Substitutions in a minibinder against a bacterial DUF4242 protein

The binder covers a surface of a bacterial DUF4242 domain-containing protein where two loops, rich in nonpolar side chains, lie beside a helix bearing several acidic ones. All structures and outcomes here are computed predictions, untested by experiment.

Target sequence: MPRFIIERNIPQAGDWSDEEADDVTAKSEEVLANLPDVQWQLSYVVDDKLYCVYDAPDAESVNEHARRGGFPADKVSEVRRIIDPTSGGR

Starting binder, 93 residues: SKKALRRFRKQISKTVKVYIEKGVEESAEEEARKPLLVEKAKEYLESQEELSEEDKEALLEIAKEAFEEAPASFAFLLYIHFRVQVRKFIAAQ

Each round makes substitutions in the template, meaning the best binder so far. Only a variant that improves on the template replaces it.

Does R9H/F76W/L77Q reduce binding? In the starting binder, R9 of helix 1 grazes target E19, while in helix 4, F76 rests on target D23, V24 and K27, and L77 on target I10, F71 and P72. Yes, predicted binding falls. H9 has no lasting contact, W76 shifts toward target G70 and F71, and Q77 forms backbone hydrogen bonds but leaves I10 and F71. A polar amide may suit that nonpolar patch poorly, though no substitution is tested separately.

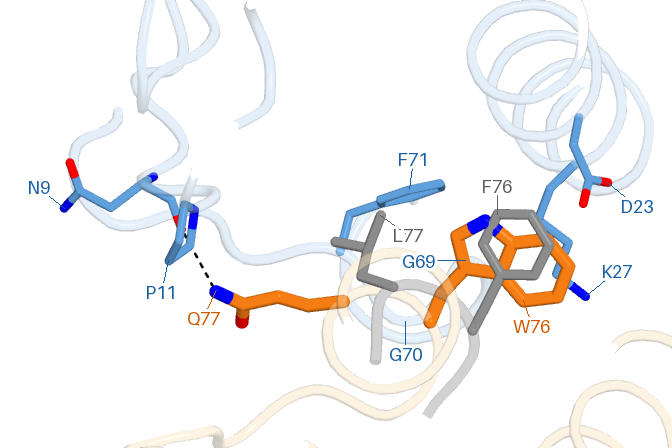
F76W and L77Q near target N9, K27, G70 and F71, with old side chains in gray, new ones in orange and target residues in blue. Here and below, any dashes link polar atoms that lie close in one sampled model; the description keeps to bonds found in a majority of the models.

Is L77F, enlarging the leucine that sits on target I10, F71 and P72, expected to increase affinity? Yes, a large increase is expected, and this variant becomes the template. F77 keeps those partners and adds target W16, V24 and G70, while binder T15, V18 and K22 settle against target P11 and P72. The ring probably fills the nonpolar patch more fully in this setting.

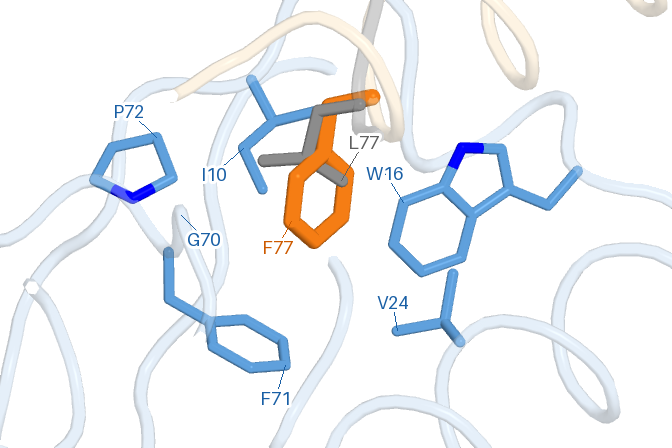
L77F among target I10, W16, V24, G70, F71 and P72.

Is the Q85N variant, which shortens a helix 4 side chain hydrogen-bonded to target Q12, a stronger binder than the template? No, the two are predicted to be equivalent, so the template stays. N85 keeps the bond, and binder H81 and V84 gain contacts with Q12. Either amide seems able to reach this partner.

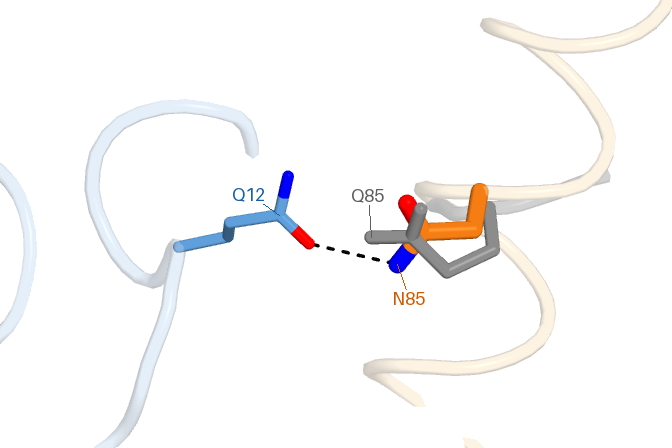
Q85N beside target Q12.

Binder Y19, in helix 1, brushes target N9, I10, P11 and P72. Following Y19L, how does the binder compare with the template? It is predicted to bind worse. L19 holds no steady contact, and binder F77 loses target G70. Tyrosine's longer reach may help cover these loops despite its light touch.

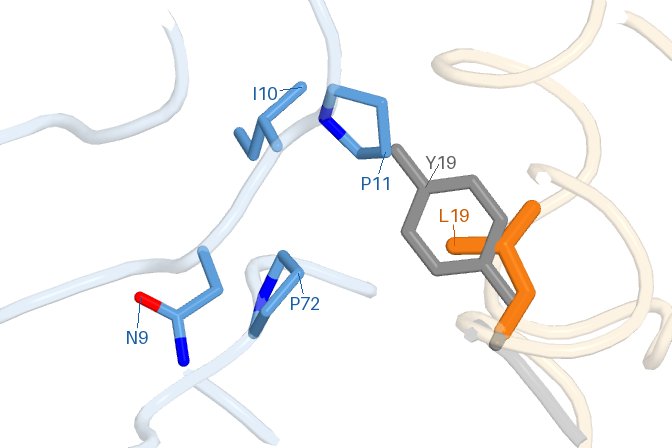
Y19L near target N9, I10, P11 and P72.

Is it true that Y19I, replacing the same lightly touching tyrosine, outperforms the template? No, it is predicted to underperform by a wide margin. I19 also fails to reach the target. Isoleucine branches close to the backbone and favors helices less than leucine does, which might explain the larger penalty.

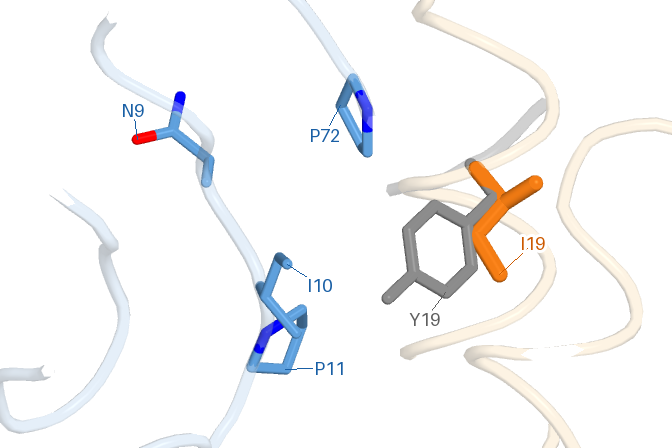
Y19I near target N9, I10, P11 and P72.

Binder T15, in helix 1, lies against target P11. Is there any binding benefit from T15K? None; it is a large predicted liability. K15 only skims P11, and binder V18, K22 and F74 lose their packing on target P11 or P72. A long, charged side chain probably fits badly where compact threonine lets the helix lie close.

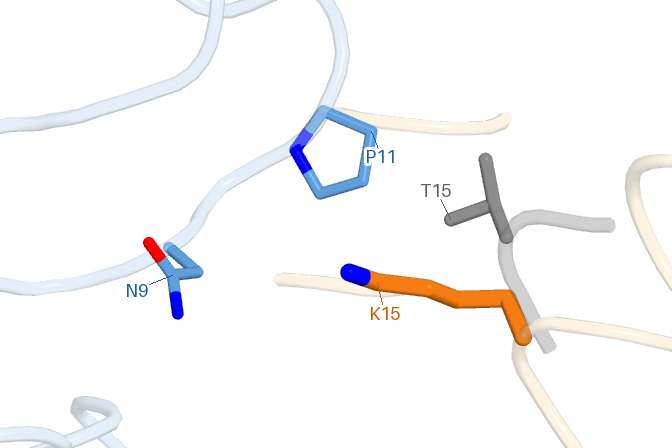
T15K beside target N9 and P11.

Does F76V, removing the ring that lies across target D23, V24 and K27, reduce binding? Yes, predicted binding drops sharply. V76 reaches only K27, and neighboring binder F77 loses target G70 and P72. Valine is nonpolar but appears too small to span this face of the target helix.

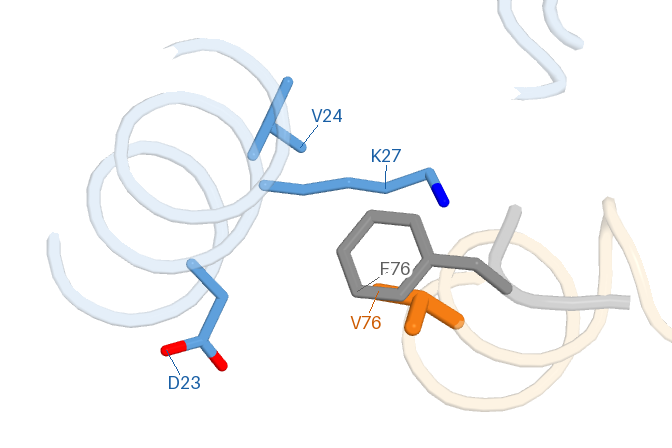
F76V against target D23, V24 and K27.

Binder F74, in the loop before helix 4, covers target G70 and P72. Is F74Q expected to increase affinity? No, a decrease is expected. Q74 makes only glancing contact with both. Glycine and proline offer a surface that a flat ring probably covers better than a flexible, polar side chain can.

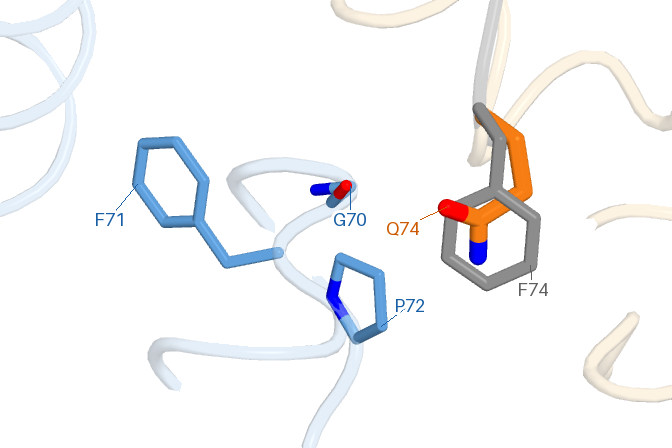
F74Q beside target G70, F71 and P72.

Is the Y19I/Q85H/R87Q variant a stronger binder than the template? Binder Y19 skims the target loops, Q85 bonds to target Q12, and R87 in helix 4 bonds to the target D15 backbone and pairs with E20. No, it is predicted to be much weaker. H85 keeps its hydrogen bond, but I19 only grazes target N9 and Q87 loses both partners. Losing the salt bridge may hurt, yet Y19I alone already carries a large penalty.

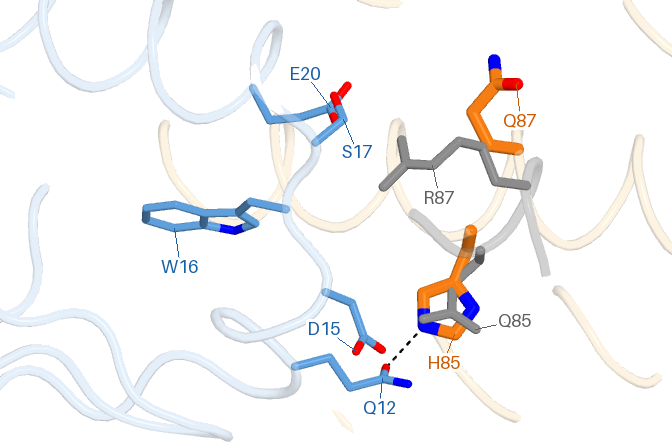
R87Q and Q85H near target Q12, D15, W16, S17 and E20.

Following K22R/F77D/V84Y, how does binding compare with the template's? Binder K22 in helix 1 meets target P72 and D74, F77 fills the nonpolar patch, and V84 in helix 4 rests on target D15 and W16. Predicted binding is far worse. The variant cannot be placed reliably on the target, so its contacts are unknown. Burying aspartate's charge in the patch is a plausible cause, though the other substitutions may contribute.

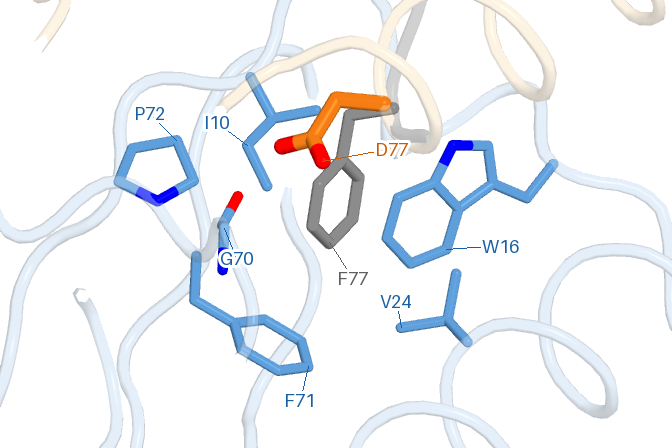
F77D, with the variant laid onto the template's pose, among target I10, W16, V24, F71 and P72.

Is there any benefit from K22Q, replacing the lysine that lies on target P72 and forms a salt bridge with D74? None; the predicted cost is large. Q22 has no stable contact, and binder T15 and V18 both leave target P11. The damage may reflect this wider loosening of helix 1 as well as the contacts lost at position 22.

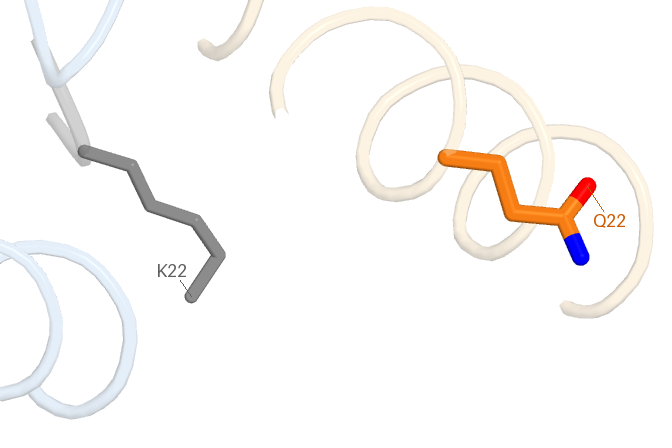
K22Q, with the old binder laid onto the new pose and no target residue near enough to draw.

Does L37A/F77L/Q85N reduce binding? Binder L37 in helix 2 has no steady target contact, F77 touches target I10, W16, V24, G70, F71 and P72, and Q85 bonds to target Q12. No, predicted binding increases, and this variant becomes the template. A37 makes no contact, L77 returns to I10, F71 and P72, and N85 holds Q12. Binder R33 now hydrogen-bonds to the backbone of target R67 and R68. A smaller residue at 37 might let helix 2 settle differently, but no variant isolates that effect, and the contacts do not explain why giving up F77 is tolerated.

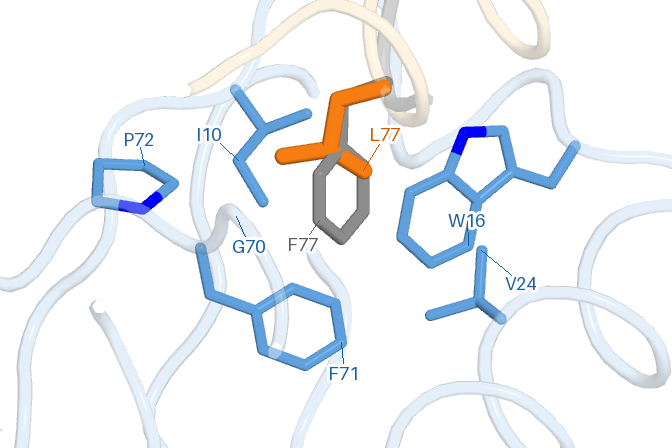
F77L among target I10, W16, V24, G70, F71 and P72.

Binder K88, late in helix 4, forms a salt bridge with target D15. Is K88N expected to increase affinity? No change is expected, and the template stays. N88 merely brushes target Q12, while binder Q11 gains a hydrogen bond to Q12 and binder R83 a salt bridge with target E20. These may offset the loss, or the original pair may contribute little.

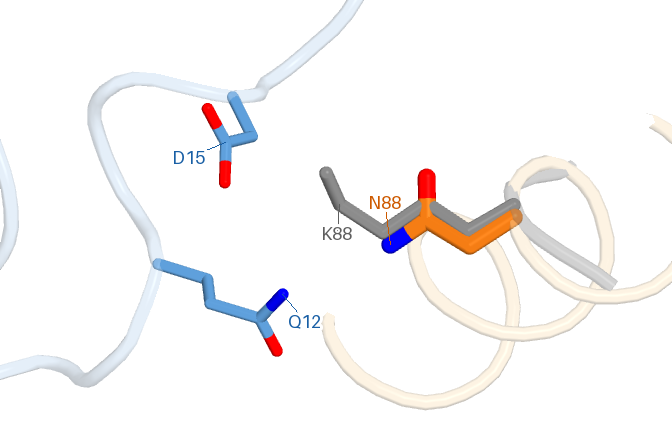
K88N near target Q12 and D15.

Is the V18F variant, enlarging a helix 1 residue that sits on target P11, a stronger binder? No, it is modelled as equivalent and is not kept. F18 touches target N9 as well as P11, but binder K22 loses its bond to the N9 backbone and binder F74 leaves target F71. Gains and losses may cancel.

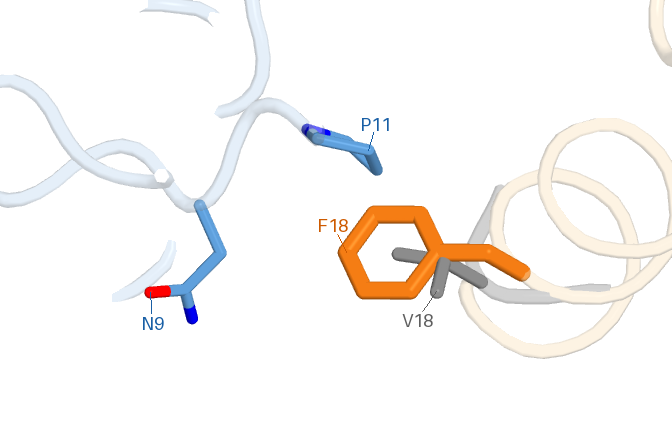
V18F beside target N9 and P11.

Binder K22 now bonds to the target N9 backbone, besides meeting P72 and D74. Following K22A, how does the binder compare? It is predicted to bind comparably, and the template is retained. A22 scarcely reaches D74, but binder T15 and V18 stay on target P11, joined by Y19. The salt bridge thus seems dispensable here. The contrast with K22Q could come from the changed template or from alanine keeping helix 1 better seated.

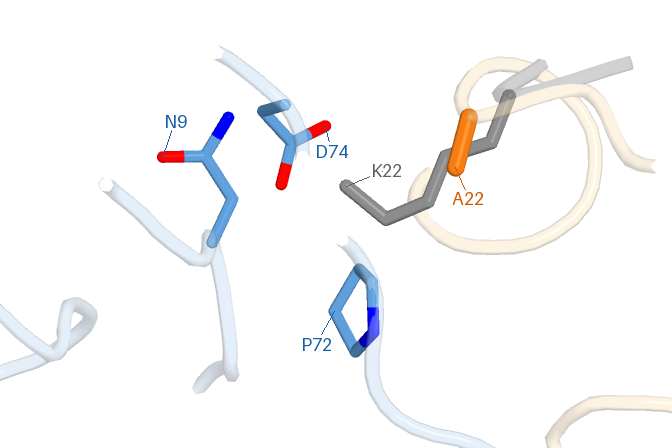
K22A near target N9, P72 and D74.

Is it true that F74Y, adding a hydroxyl to the ring on target G70, F71 and P72, outperforms the template? No, predicted performance is on par, so F74 stays. Y74 covers the same residues. Taken with F74Q, this suggests that the ring matters and that a polar tip is acceptable.

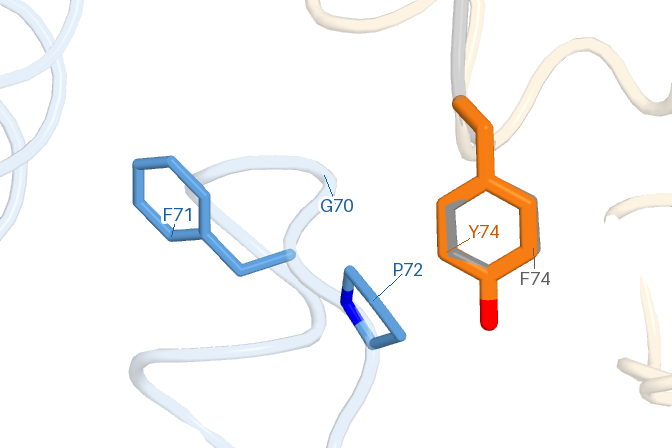
F74Y against target G70, F71 and P72.

Is there any benefit from K56R/A70N/N85Q? Binder K56 in helix 3 and A70 in a loop have no lasting target contact, while N85 bonds to target Q12. None; the combination is a predicted liability. R56 and N70 remain off the interface and Q85 keeps the bond, but binder K22 and R33 lose their hydrogen bonds to the target backbone. An indirect shift seems likely, and it cannot be assigned to one substitution.

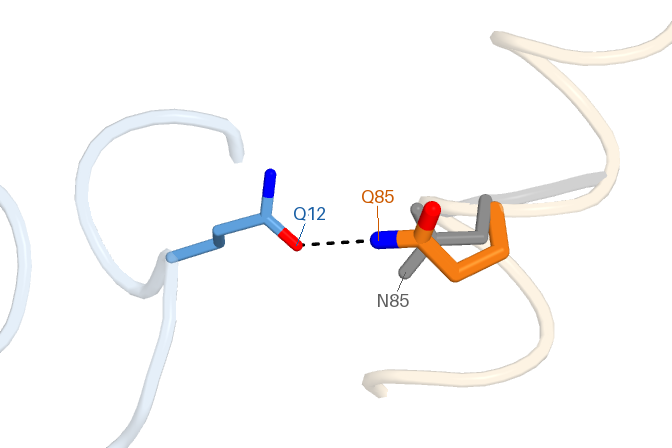
N85Q beside target Q12.

Binder I80, in helix 4, nestles against target W16, E20 and V24. Does I80L reduce binding? No, predicted binding holds, and the template is unchanged. L80 keeps W16 and E20 but loses V24, while binder R83 gains a salt bridge with E20. A nonpolar side chain of the same size appears sufficient.

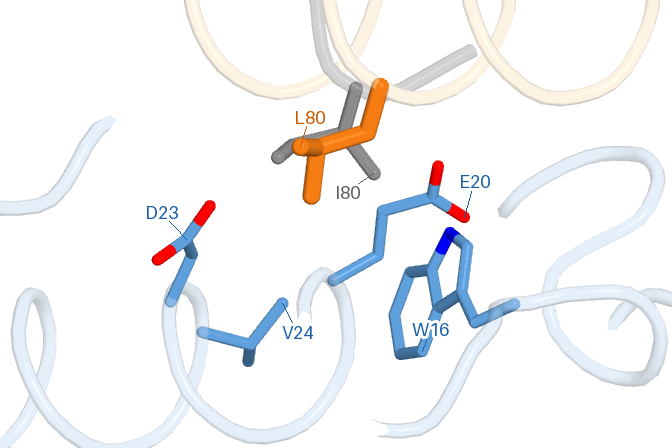
I80L near target W16, E20, D23 and V24.

Is F76M, replacing the ring on target D23, V24 and K27 with a flexible chain, expected to increase affinity? No, a decrease is expected. M76 keeps K27 and reaches target F71 but leaves D23 and V24, and binder K22 and R33 lose their bonds to the target backbone. Tryptophan and valine also lose D23 and V24, suggesting that phenylalanine's shape matters beyond its nonpolar character.

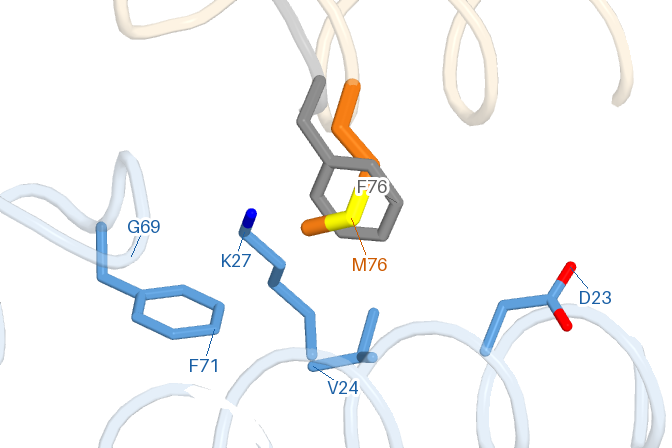
F76M near target D23, V24, K27 and F71.

The best design overall comes from the L37A/F77L/Q85N round and is predicted to bind far better than the start. Because position 77 returns to leucine, it differs from the start only by L37A/Q85N.

Final sequence: SKKALRRFRKQISKTVKVYIEKGVEESAEEEARKPLAVEKAKEYLESQEELSEEDKEALLEIAKEAFEEAPASFAFLLYIHFRVNVRKFIAAQ

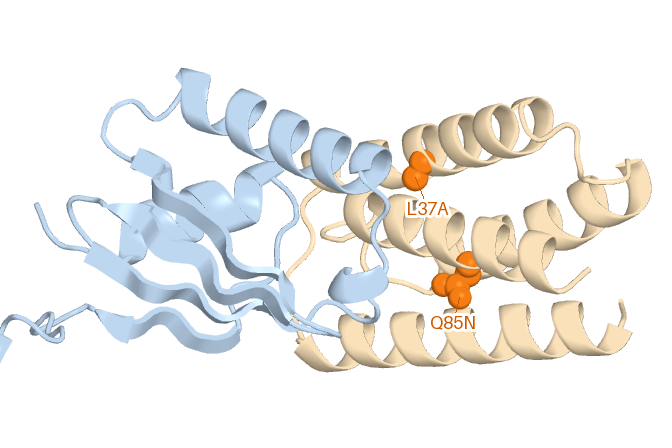
The final complex, with the target in pale blue, the binder in pale orange and the L37A/Q85N side chains as orange spheres.

The predictions favor a nonpolar center built on binder helix 4 and the loop before it. That means an aromatic ring at 74 over target G70 to P72, phenylalanine at 76 across target D23, V24 and K27, and isoleucine or leucine at 80 against target W16. Position 77 wants a sizable nonpolar residue on target I10, F71 and P72: phenylalanine does much better in the starting binder, while leucine serves alongside A37 and N85. In helix 1, compact T15 and aromatic Y19 are favored near target P11, and position 18 accepts valine or phenylalanine.

Polar contacts surround this center. Binder H81 and N85 bond to target Q12, binder R83 and R87 pair with acidic target E19, D23 and E20, and binder R33 reaches the backbone of target R67 and R68, although their separate contributions are untested. The salt bridges from binder K22 and K88 each appear dispensable in the final design. The predictions advise against lysine at 15, leucine or isoleucine at 19, glutamine at 22 or 74, valine or methionine at 76 and, on the evidence of combined substitutions only, polar or charged residues at 77.